# Tuning an antibody against a bacterial XRE family transcriptional regulator

Target, an XRE family transcriptional regulator: MPTSKRPASDARKVFGIRLREARWERDLTLEDVAEKADMNWSYIAQVERGERNVSIDNLAALADAVDMALPDLLQPLPAGTDDQKTQAVSKKKKQTNG

Starting antibody Fv, numbered sequentially along each chain: VH: EVQLVESGGGLVQPGGSLRLSCAASGYTSSSGITHWVRQAPGKGLEWIGGILTGSGKTIFSPKFKGRFTISADTSKNTAYLQMNSLRAEDTAVYYCAREDFEDDRTYWGQGTLVTVSS VL: DIQMTQSPSSLSASVGDRVTITCRASSSSRYFEVHWYQQKPGKAPKLLIYSDNRLVSGVPSRFSGSRSGTDFTLTISSLQPEDFATYYCQQGHDPILPWTFGQGTKVEIK

Predicted structure:
């Protein structure tokens, strides 16, 4: 049996970032999304920051509110850039088709 | 840590043009907004506009629309502010600021001075 | 767009004083968040507080932010020599609203 616990998922953060990007792209305010999703805008702001454990029904409602398919809001983020630190890490990432 | 360096400032005559660069180094996420903000000597901060990193969508203060444009080159991790039809009142220190969606922090460069004078 | 009216424009205080700076938003009809910056002469603005009351890591706990309706407050509970600077509030977060800054508050040694 494995002796280590599974690391905490970063799915909250990924969804929150993708939701914010989709909202920005469409000129939607938090109020606009809140109205379409029938949610409180403060809750949506917290979701965008990755601070909420969001039910799958709420994820679906938010995706619909921004006219996106839910899988698209869960796409992994590309790796960031760290010019001073990245030489070996960048080579590993390219080899793994990240 | 994220570091932003603005460049391209200097002395320019009224009616002239200038392009500023904002180069990011250190770890930066692929998700965020790069903003341009200026500060005239002895004055407060004035937002110019911003660009969403992934899509390149821009938004501008109405004051600057038409004279200034914002672009980015993601392969160089650099944003640009193109300023046209410059006036004396555009004399200011120009800052870039990166709003990073991953850590919810805003990072600022040290600024570059633009002087519009004969 | 939301105008931020910051007060006072300047204040004089002694080390150890409690300092309060206020920003008032011109409207509460839309969601927005307020951020607070410190700026020293010749330096870029430094973020202290984001999203109304969240302290940036590494910023001393004597700084705090609060919100009551359209009134936003930055408090320095016990002023230190390094806190003499100009402070700005800024609203943002909504893509169709531009960032706007308050006019600034210069905190000077008494």
């Amino acid at each position: 049996m494995p002796t280590s616990k599974r690391p905490a998922s970063d799915a909250r953060k990924v969804f929150g970032i993708r939701l914010r990007e989709a909202r920005w792209e469409r000129d939607l305010t938090l109020e606009d999304v809140a109205e379409k999703a029938d949610m409180n805008w403060s809750y949506i702001a917290q979701v965008e920051r990755g601070e909420r454990n969001v039910s799958i029904d709420n994820l679906a409602a938010l995706a619909d509110a921004v006219d996106m398919a839910l899988p698209d809001l869960l796409q992994p983020l590309p790796a960031g850039t760290d010019d001073q630190k990245t030489q070996a890490v960048s080579k590993k990432k390219k080899q793994t088709n990240g | 840590e994220v570091q932003l360096v603005e460049s391209g400032g200097g002395l320019v005559q009224p009616g002239g043009s200038l392009r500023l660069s904002c180069a990011a180094s250190g770890y930066t996420s692929s998700s965020g907004i790069t903003h341009w903000v200026r500060q005239a000597p002895g004055k407060g901060l004035e937002w110019i506009g911003g660009i969403l990193t992934g899509s390149g969508k821009t938004i501008f203060s109405p004051k600057f629309k038409g004279r200034f444009t914002i672009s980015a080159d993601t392969s160089k991790n650099t944003a640009y502010l193109q300023m046209n039809s410059l006036r004396a009142e555009d004399t200011a220190v120009y800052y870039c600021a990166r709003e990073d969606f991953e850590d919810d922090r805003t990072y600022w460069g040290q600024g570059t001075l633009v002087t519009v004078s004969s | 767009d939301i105008q931020m009216t910051q007060s006072p424009s300047s204040l004089s205080a002694s080390v150890g004083d409690r300092v309060t700076i206020t920003c008032r938003a011109s409207s509460s009809s839309r969601y927005f968040e307020v951020h607070w910056y410190q700026q020293k002469p010749g330096k870029a603005p430094k973020l202290l507080i984001y999203s109304d009351n969240r302290l940036v890591s590494g910023v001393p706990s004597r700084f705090s932010g609060s919100r009551s309706g359209t009134d936003f407050t930055l408090t320095i509970s016990s002023l230190q020599p390094e806190d003499f600077a100009t402070y700005y509030c800024q609203q943002g977060h909504d893509p169709i609203l531009p960032w706007t800054f308050g006019q600034g508050t210069k905190v000077e040694i008494k």

Nothing here is measured in a lab: every structure and outcome is a computer prediction.

## Design 1: CDR-H3 and CDR-L3

Q: VH Phe101 packs against target Ile17, Arg20 and Glu21, and VL Pro95 against target Trp24. Briefly: VH phenylalanine 101 to tryptophan, VL proline 95 to tyrosine, and binding?

A: Predicted binding improves. The larger Trp101 also reaches target Trp24, while Tyr95 adds a hydrogen bond to target Asp27; either could help. This becomes the current lead, the basis for each new design and comparison until it is beaten.

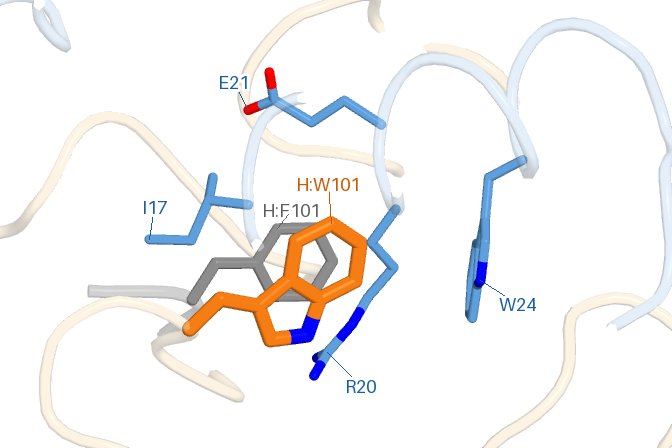
VH phenylalanine 101 (gray) to tryptophan (orange), beside target Ile17, Arg20, Glu21 and Trp24 (blue). Here and below, any dashes link polar atoms that lie close in one sampled model; the description keeps to bonds found in a majority of the models.

## Design 2: CDR-H1 and CDR-H3

Q: VH Ser30 hydrogen-bonds to target Pro78's backbone, and VH Glu102 rests against target Ile17 and Leu77. Is this binder improved by serine 30 to threonine and glutamate 102 to aspartate?

A: It appears not; predicted binding worsens. Thr30 loses the hydrogen bond. The shorter Asp102 gains a backbone bond to target Lys13 but gives up its packing, probably a poor trade.

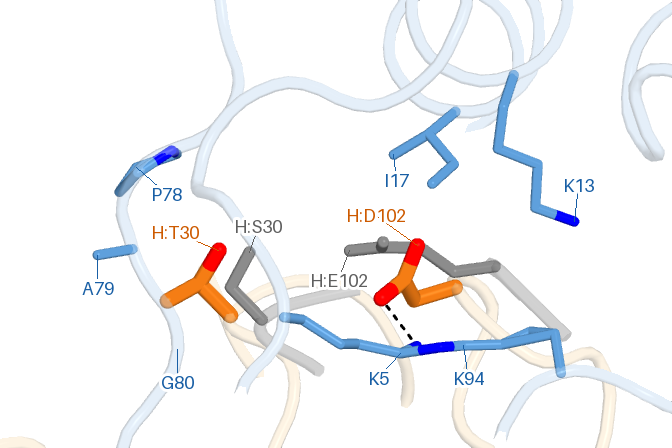
VH serine 30 to threonine and glutamate 102 to aspartate, near target Lys13, Ile17 and Pro78.

## Design 3: CDR-H1, CDR-H3 and CDR-L2

Q: VH Ser31 hydrogen-bonds to target Glu21, VH Trp101 covers target Ile17, Arg20, Glu21 and Trp24, and VL Arg54 salt-bridges target Glu51. Could you tell me whether serine 31 to threonine, tryptophan 101 to tyrosine and arginine 54 to histidine improve affinity?

A: No, predicted affinity drops sharply. Thr31 packs without hydrogen-bonding, Tyr101 misses Glu21, and His54 makes no lasting contact. All three may contribute.

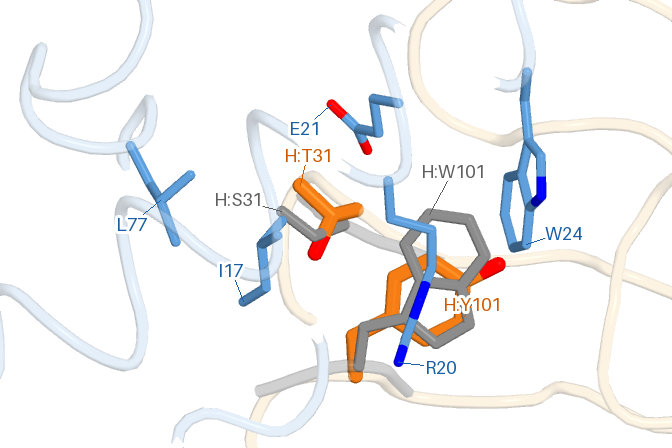
VH serine 31 to threonine and tryptophan 101 to tyrosine, near target Ile17, Glu21 and Trp24.

## Design 4: CDR-H3 and CDR-L1

Q: VL Tyr31 lies across target Leu30, Trp41, Ser42 and Ala45, while VH Trp101 covers the Ile17-to-Trp24 helix face. Would you expect VH tryptophan 101 to tyrosine and VL tyrosine 31 to glycine to destabilise the complex?

A: Yes, it is likely much less stable. Tyr101 hydrogen-bonds to target Glu21 but packs only against Ile17, and Gly31 has no side chain to offer. Both patches lose cover, a plausible cause.

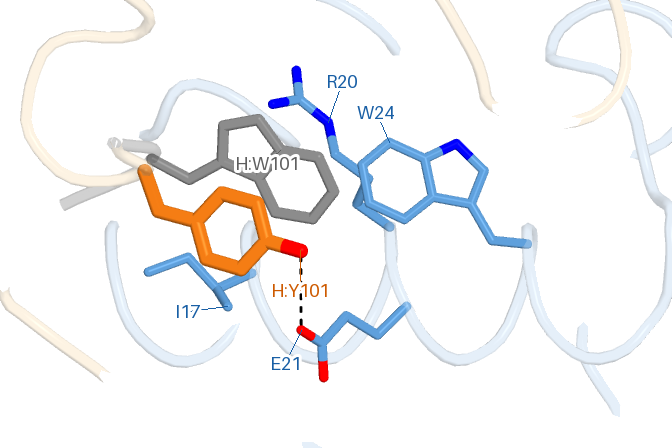
VH tryptophan 101 to tyrosine, beside target Ile17, Arg20, Glu21 and Trp24.

## Design 5: CDR-H3 and CDR-L3

Q: VH Trp101 and VL Tyr95 both touch target Trp24. Would tryptophan 101 to arginine and tyrosine 95 to arginine make the binder better?

A: Probably not; it looks far worse. No reliable pose emerges, so contacts cannot explain it, though flexible, charged side chains may be poor replacements for rings here.

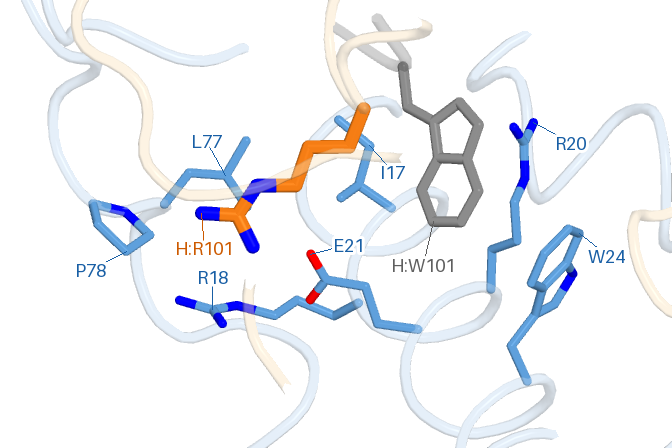
VH tryptophan 101 to arginine, overlaid on the earlier pose near target Ile17, Glu21 and Trp24.

## Design 6: CDR-L3

Q: VL Asp94 salt-bridges target Arg23 and hydrogen-bonds to target Leu30's backbone; VL Ile96 touches target Thr29. Briefly: aspartate 94 to asparagine, isoleucine 96 to valine, and binding?

A: No clear effect is predicted. Asn94 merely packs against Leu30, and Val96 hardly reaches the target. Losing the salt bridge may be offset by removing a negative charge near target Glu31.

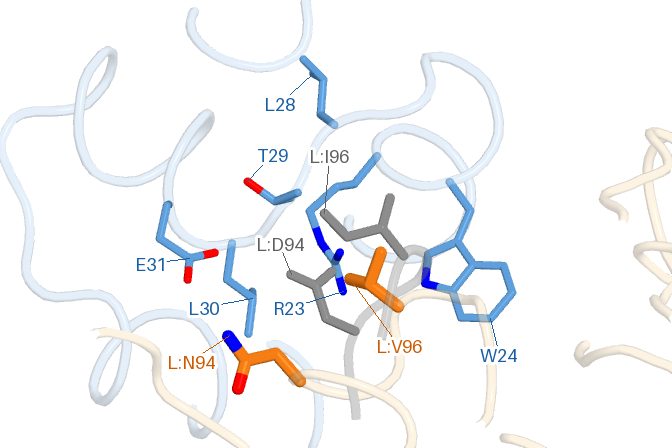
VL aspartate 94 to asparagine and isoleucine 96 to valine, near target Arg23, Thr29 and Leu30.

## Design 7: CDR-H2 and CDR-L3

Q: VH Lys57 salt-bridges target Asp27, and VL Asp94 pairs with target Arg23. Is this binder improved by lysine 57 to histidine and aspartate 94 to tryptophan?

A: It appears not; predicted binding worsens greatly. His57 keeps a hydrogen bond to Asp27, but Trp94 only grazes the target. Both salt bridges vanish, and the bulky ring may fit poorly.

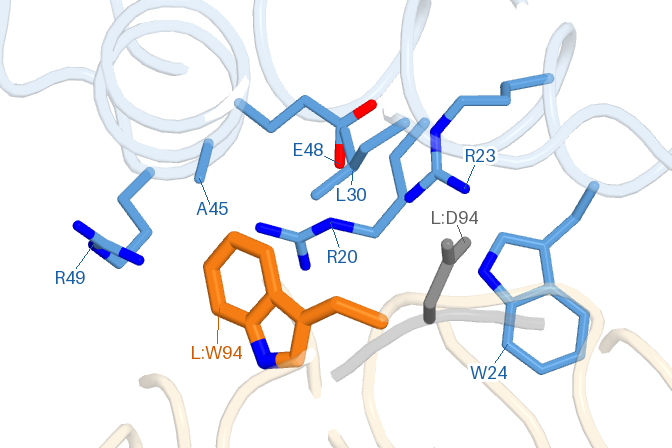
VL aspartate 94 to tryptophan, near target Arg23, Trp24 and Leu30.

## Design 8: CDR-H1, CDR-L1 and CDR-L3

Q: VH Tyr27 contacts target Gly80, VL Ser29 skims target Glu31 and Trp41, and VL Asp94 pairs with target Arg23. Can you say whether tyrosine 27 to lysine, serine 29 to proline and aspartate 94 to histidine improve affinity?

A: No, predicted affinity drops. Lys27 and Pro29 make only glancing contact, and His94 holds Arg23 through its own backbone alone. CDR-H1 also loses other hydrogen bonds, so a looser grip there may contribute.

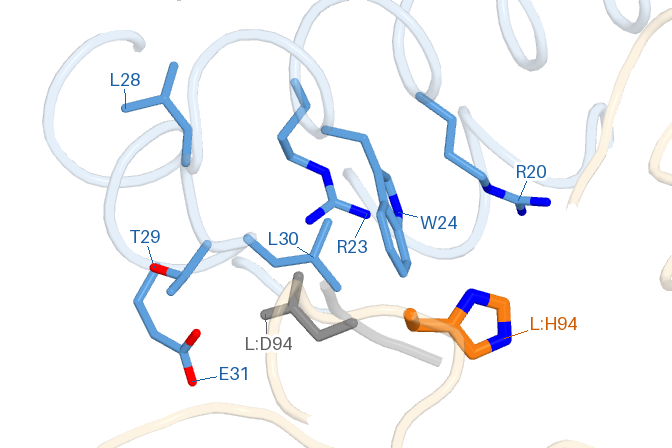
VL aspartate 94 to histidine, near target Arg23, Thr29 and Leu30.

## Design 9: CDR-L2

Q: VL Ser51 brushes target Arg49; VL Arg54 sits near that positive charge while pairing with target Glu51. Would you expect serine 51 to aspartate and arginine 54 to tyrosine to destabilise the complex?

A: Yes, it is likely destabilised. Asp51 gains a salt bridge to Arg49, but Tyr54 finds no stable partner. The original pairing may be worth more than the new one.

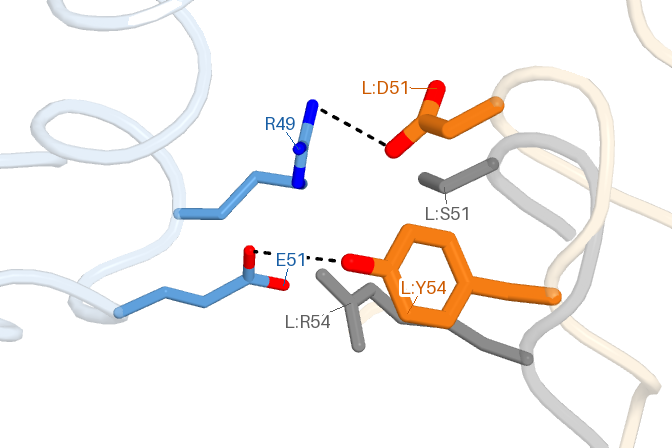
VL serine 51 to aspartate and arginine 54 to tyrosine, beside target Arg49 and Glu51.

## Design 10: CDR-H1 and CDR-H3

Q: VH Tyr27 holds target Gly80, VH Ser31 hydrogen-bonds to target Glu21, and VH Trp101 covers the surrounding helix face. Would tyrosine 27 to methionine, serine 31 to glycine and tryptophan 101 to arginine make the binder better?

A: Probably not; it looks far worse. Met27 and Gly31 make little or no contact. Arg101 salt-bridges Glu21 but packs only against target Ile17, suggesting that one charge pair cannot repay these combined losses.

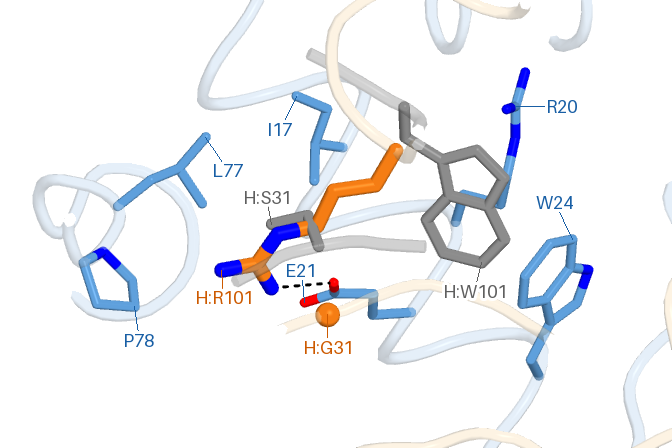
VH serine 31 to glycine and tryptophan 101 to arginine, near target Ile17, Glu21 and Trp24.

## Design 11: CDR-H2, CDR-H3 and CDR-L3

Q: VH Gly54 has no regular partner, VH Asp104 salt-bridges target Lys13, and VL Tyr95 contacts target Trp24 and Asp27. Briefly: glycine 54 to asparagine, aspartate 104 to asparagine, tyrosine 95 to proline, and binding?

A: Predicted binding improves, making this the current lead. Asn54 reaches target Glu21, Asn104 only brushes target Arg49, and the restored Pro95 fits against target Trp24, Asp27 and Leu28. The added packing may outweigh the lost salt bridge.

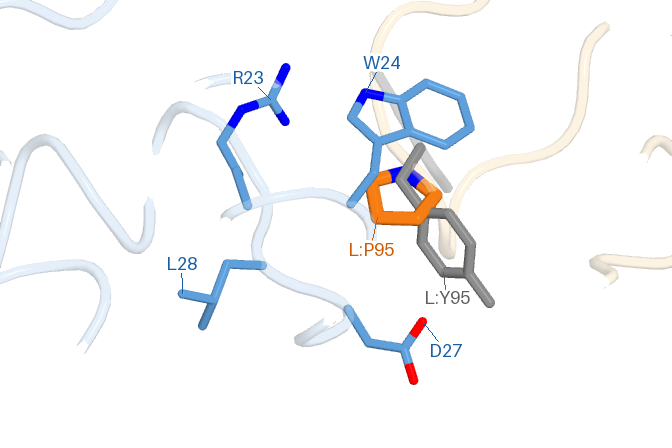
VL tyrosine 95 to proline, beside target Trp24, Asp27 and Leu28.

## Design 12: CDR-H3 and CDR-L1

Q: VH Glu102 rests against target Ile17 and Leu77, and VL Arg30 skims target Thr29 and Glu31. Is this binder improved by glutamate 102 to tyrosine and arginine 30 to isoleucine?

A: It appears so, and it becomes the current lead. Tyr102 packs against target Lys13 and Leu77, adding a backbone hydrogen bond to Lys13; Ile30 grazes target Trp41. A ring may suit those long aliphatic side chains, but the pose also shifts and rearranges CDR-H1's bonds, so credit is uncertain.

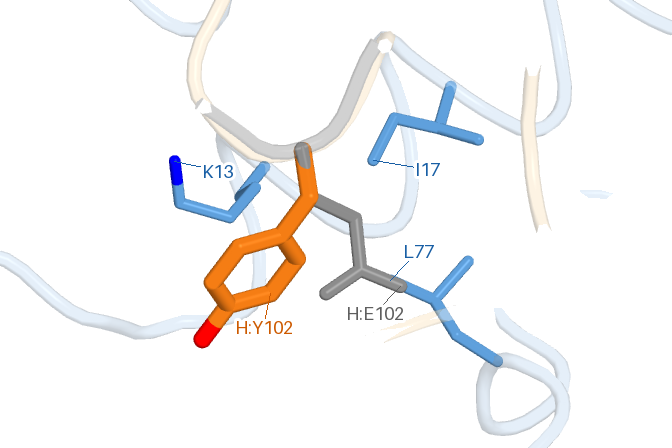
VH glutamate 102 to tyrosine, beside target Lys13, Ile17 and Leu77.

## Design 13: CDR-H2 and CDR-L1

Q: VH Asn54 now hydrogen-bonds to target Glu21, VL Tyr31 packs against target Glu31 and Trp41, and VL Phe32 brushes Trp41. Could you tell me whether asparagine 54 to threonine, tyrosine 31 to phenylalanine and phenylalanine 32 to tyrosine improve affinity?

A: No, predicted affinity is about steady. Thr54 touches target Pro78 instead, Phe31 stays on Trp41, and Tyr32 remains peripheral. A ring at VL 31 seems sufficient without its hydroxyl.

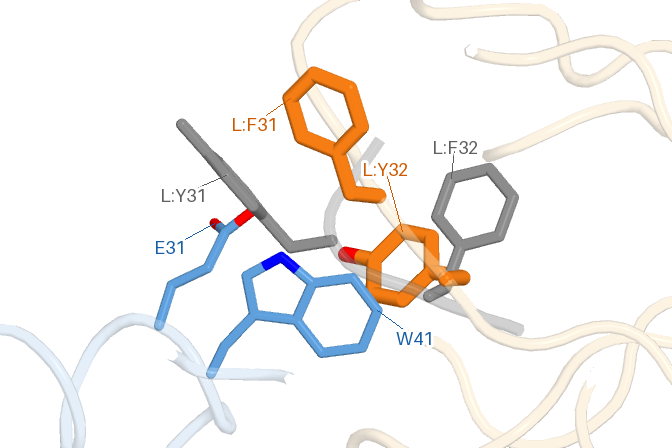
VL tyrosine 31 to phenylalanine and phenylalanine 32 to tyrosine, near target Glu31 and Trp41.

## Design 14: CDR-H3 and CDR-L2

Q: VH Trp101 spans target Ile17 to Trp24, and VL Arg54 pairs with target Glu51. Would you expect tryptophan 101 to tyrosine and arginine 54 to lysine to destabilise the complex?

A: Yes, it is likely strongly destabilised. Lys54 preserves the salt bridge, whereas Tyr101 loses Trp24. The smaller ring is the likelier cause, though it is not tested alone.

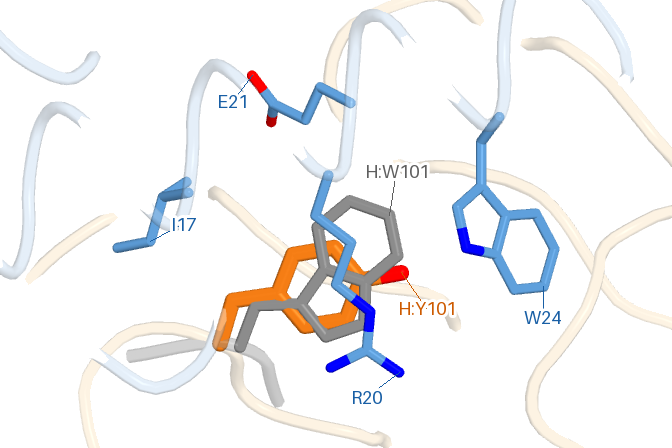
VH tryptophan 101 to tyrosine, beside target Ile17, Arg20, Glu21 and Trp24.

## Design 15: CDR-H1, CDR-H2 and CDR-H3

Q: VH Thr28 pairs backbones with target Gly80, VH Asn54 hydrogen-bonds to target Glu21, and VH Trp101 reaches target Trp24. Would threonine 28 to isoleucine, asparagine 54 to glycine and tryptophan 101 to phenylalanine make the binder better?

A: Probably not; it looks worse. Ile28's backbone switches to target Thr81, Gly54 loses contact, and Phe101 falls short of Trp24. Reduced coverage of the helix may again matter.

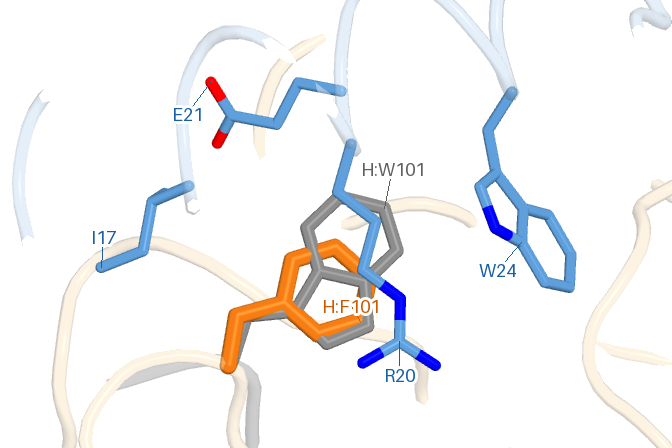
VH tryptophan 101 to phenylalanine, beside target Ile17, Arg20, Glu21 and Trp24.

## Design 16: CDR-L1

Q: VL Ile30 and Phe32 both just brush target Trp41. Briefly: isoleucine 30 to phenylalanine, phenylalanine 32 to isoleucine, and binding?

A: Little change is predicted. Phe30 meets target Thr29, while Ile32 loses contact. These edge positions appear tolerant.

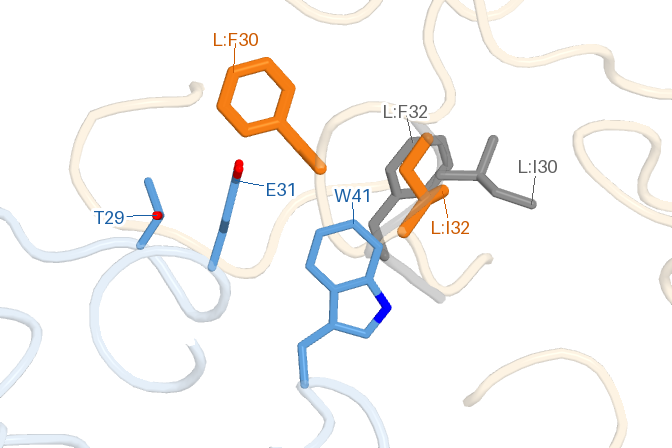
VL isoleucine 30 to phenylalanine and phenylalanine 32 to isoleucine, near target Thr29, Glu31 and Trp41.

## The best design

Design 12 is predicted to bind far better than the start, with a confidently modelled interface. It carries the substituted residues VH Asn54, Trp101, Tyr102 and Asn104, and VL Ile30.

Final sequence: VH: EVQLVESGGGLVQPGGSLRLSCAASGYTSSSGITHWVRQAPGKGLEWIGGILTNSGKTIFSPKFKGRFTISADTSKNTAYLQMNSLRAEDTAVYYCAREDWYDNRTYWGQGTLVTVSS VL: DIQMTQSPSSLSASVGDRVTITCRASSSSIYFEVHWYQQKPGKAPKLLIYSDNRLVSGVPSRFSGSRSGTDFTLTISSLQPEDFATYYCQQGHDPILPWTFGQGTKVEIK

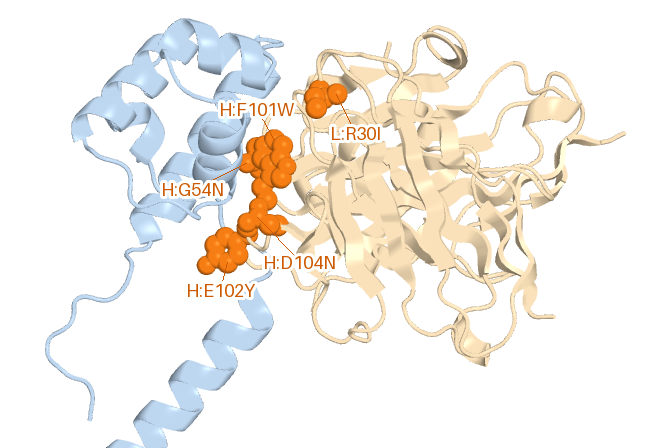
The final complex, target pale blue and binder pale orange, with side chains that differ from the start as orange spheres.

## What this target wants

The predictions favor broad packing over the target helix bearing Ile17, Arg20, Glu21 and Trp24. Only tryptophan at VH 101 covers all four, and every design replacing it fares worse, though always alongside other substitutions. Nonpolar VH Ile33, Leu52 and Ile59 and VL Pro95 surround target Trp24. Rings also appear to suit VH 102, by target Lys13 and Leu77, and VL 31, on target Trp41.

Around this core, the predictions favor small polar residues at VH 31 and 54 near target Glu21, neutral VH Asn104 between target Arg20 and Arg49, and VH Tyr27 with its loop bonded along target Pro78 to Thr81. Salt bridges join VH Lys57 to target Asp27, VL Glu33 to target Arg49, and VL Arg54 to target Glu51.

The predictions argue against tyrosine, phenylalanine or arginine at VH 101, glycine at VL 31, rings at VL 54 or 94, and trading broad packing for a single charge pair.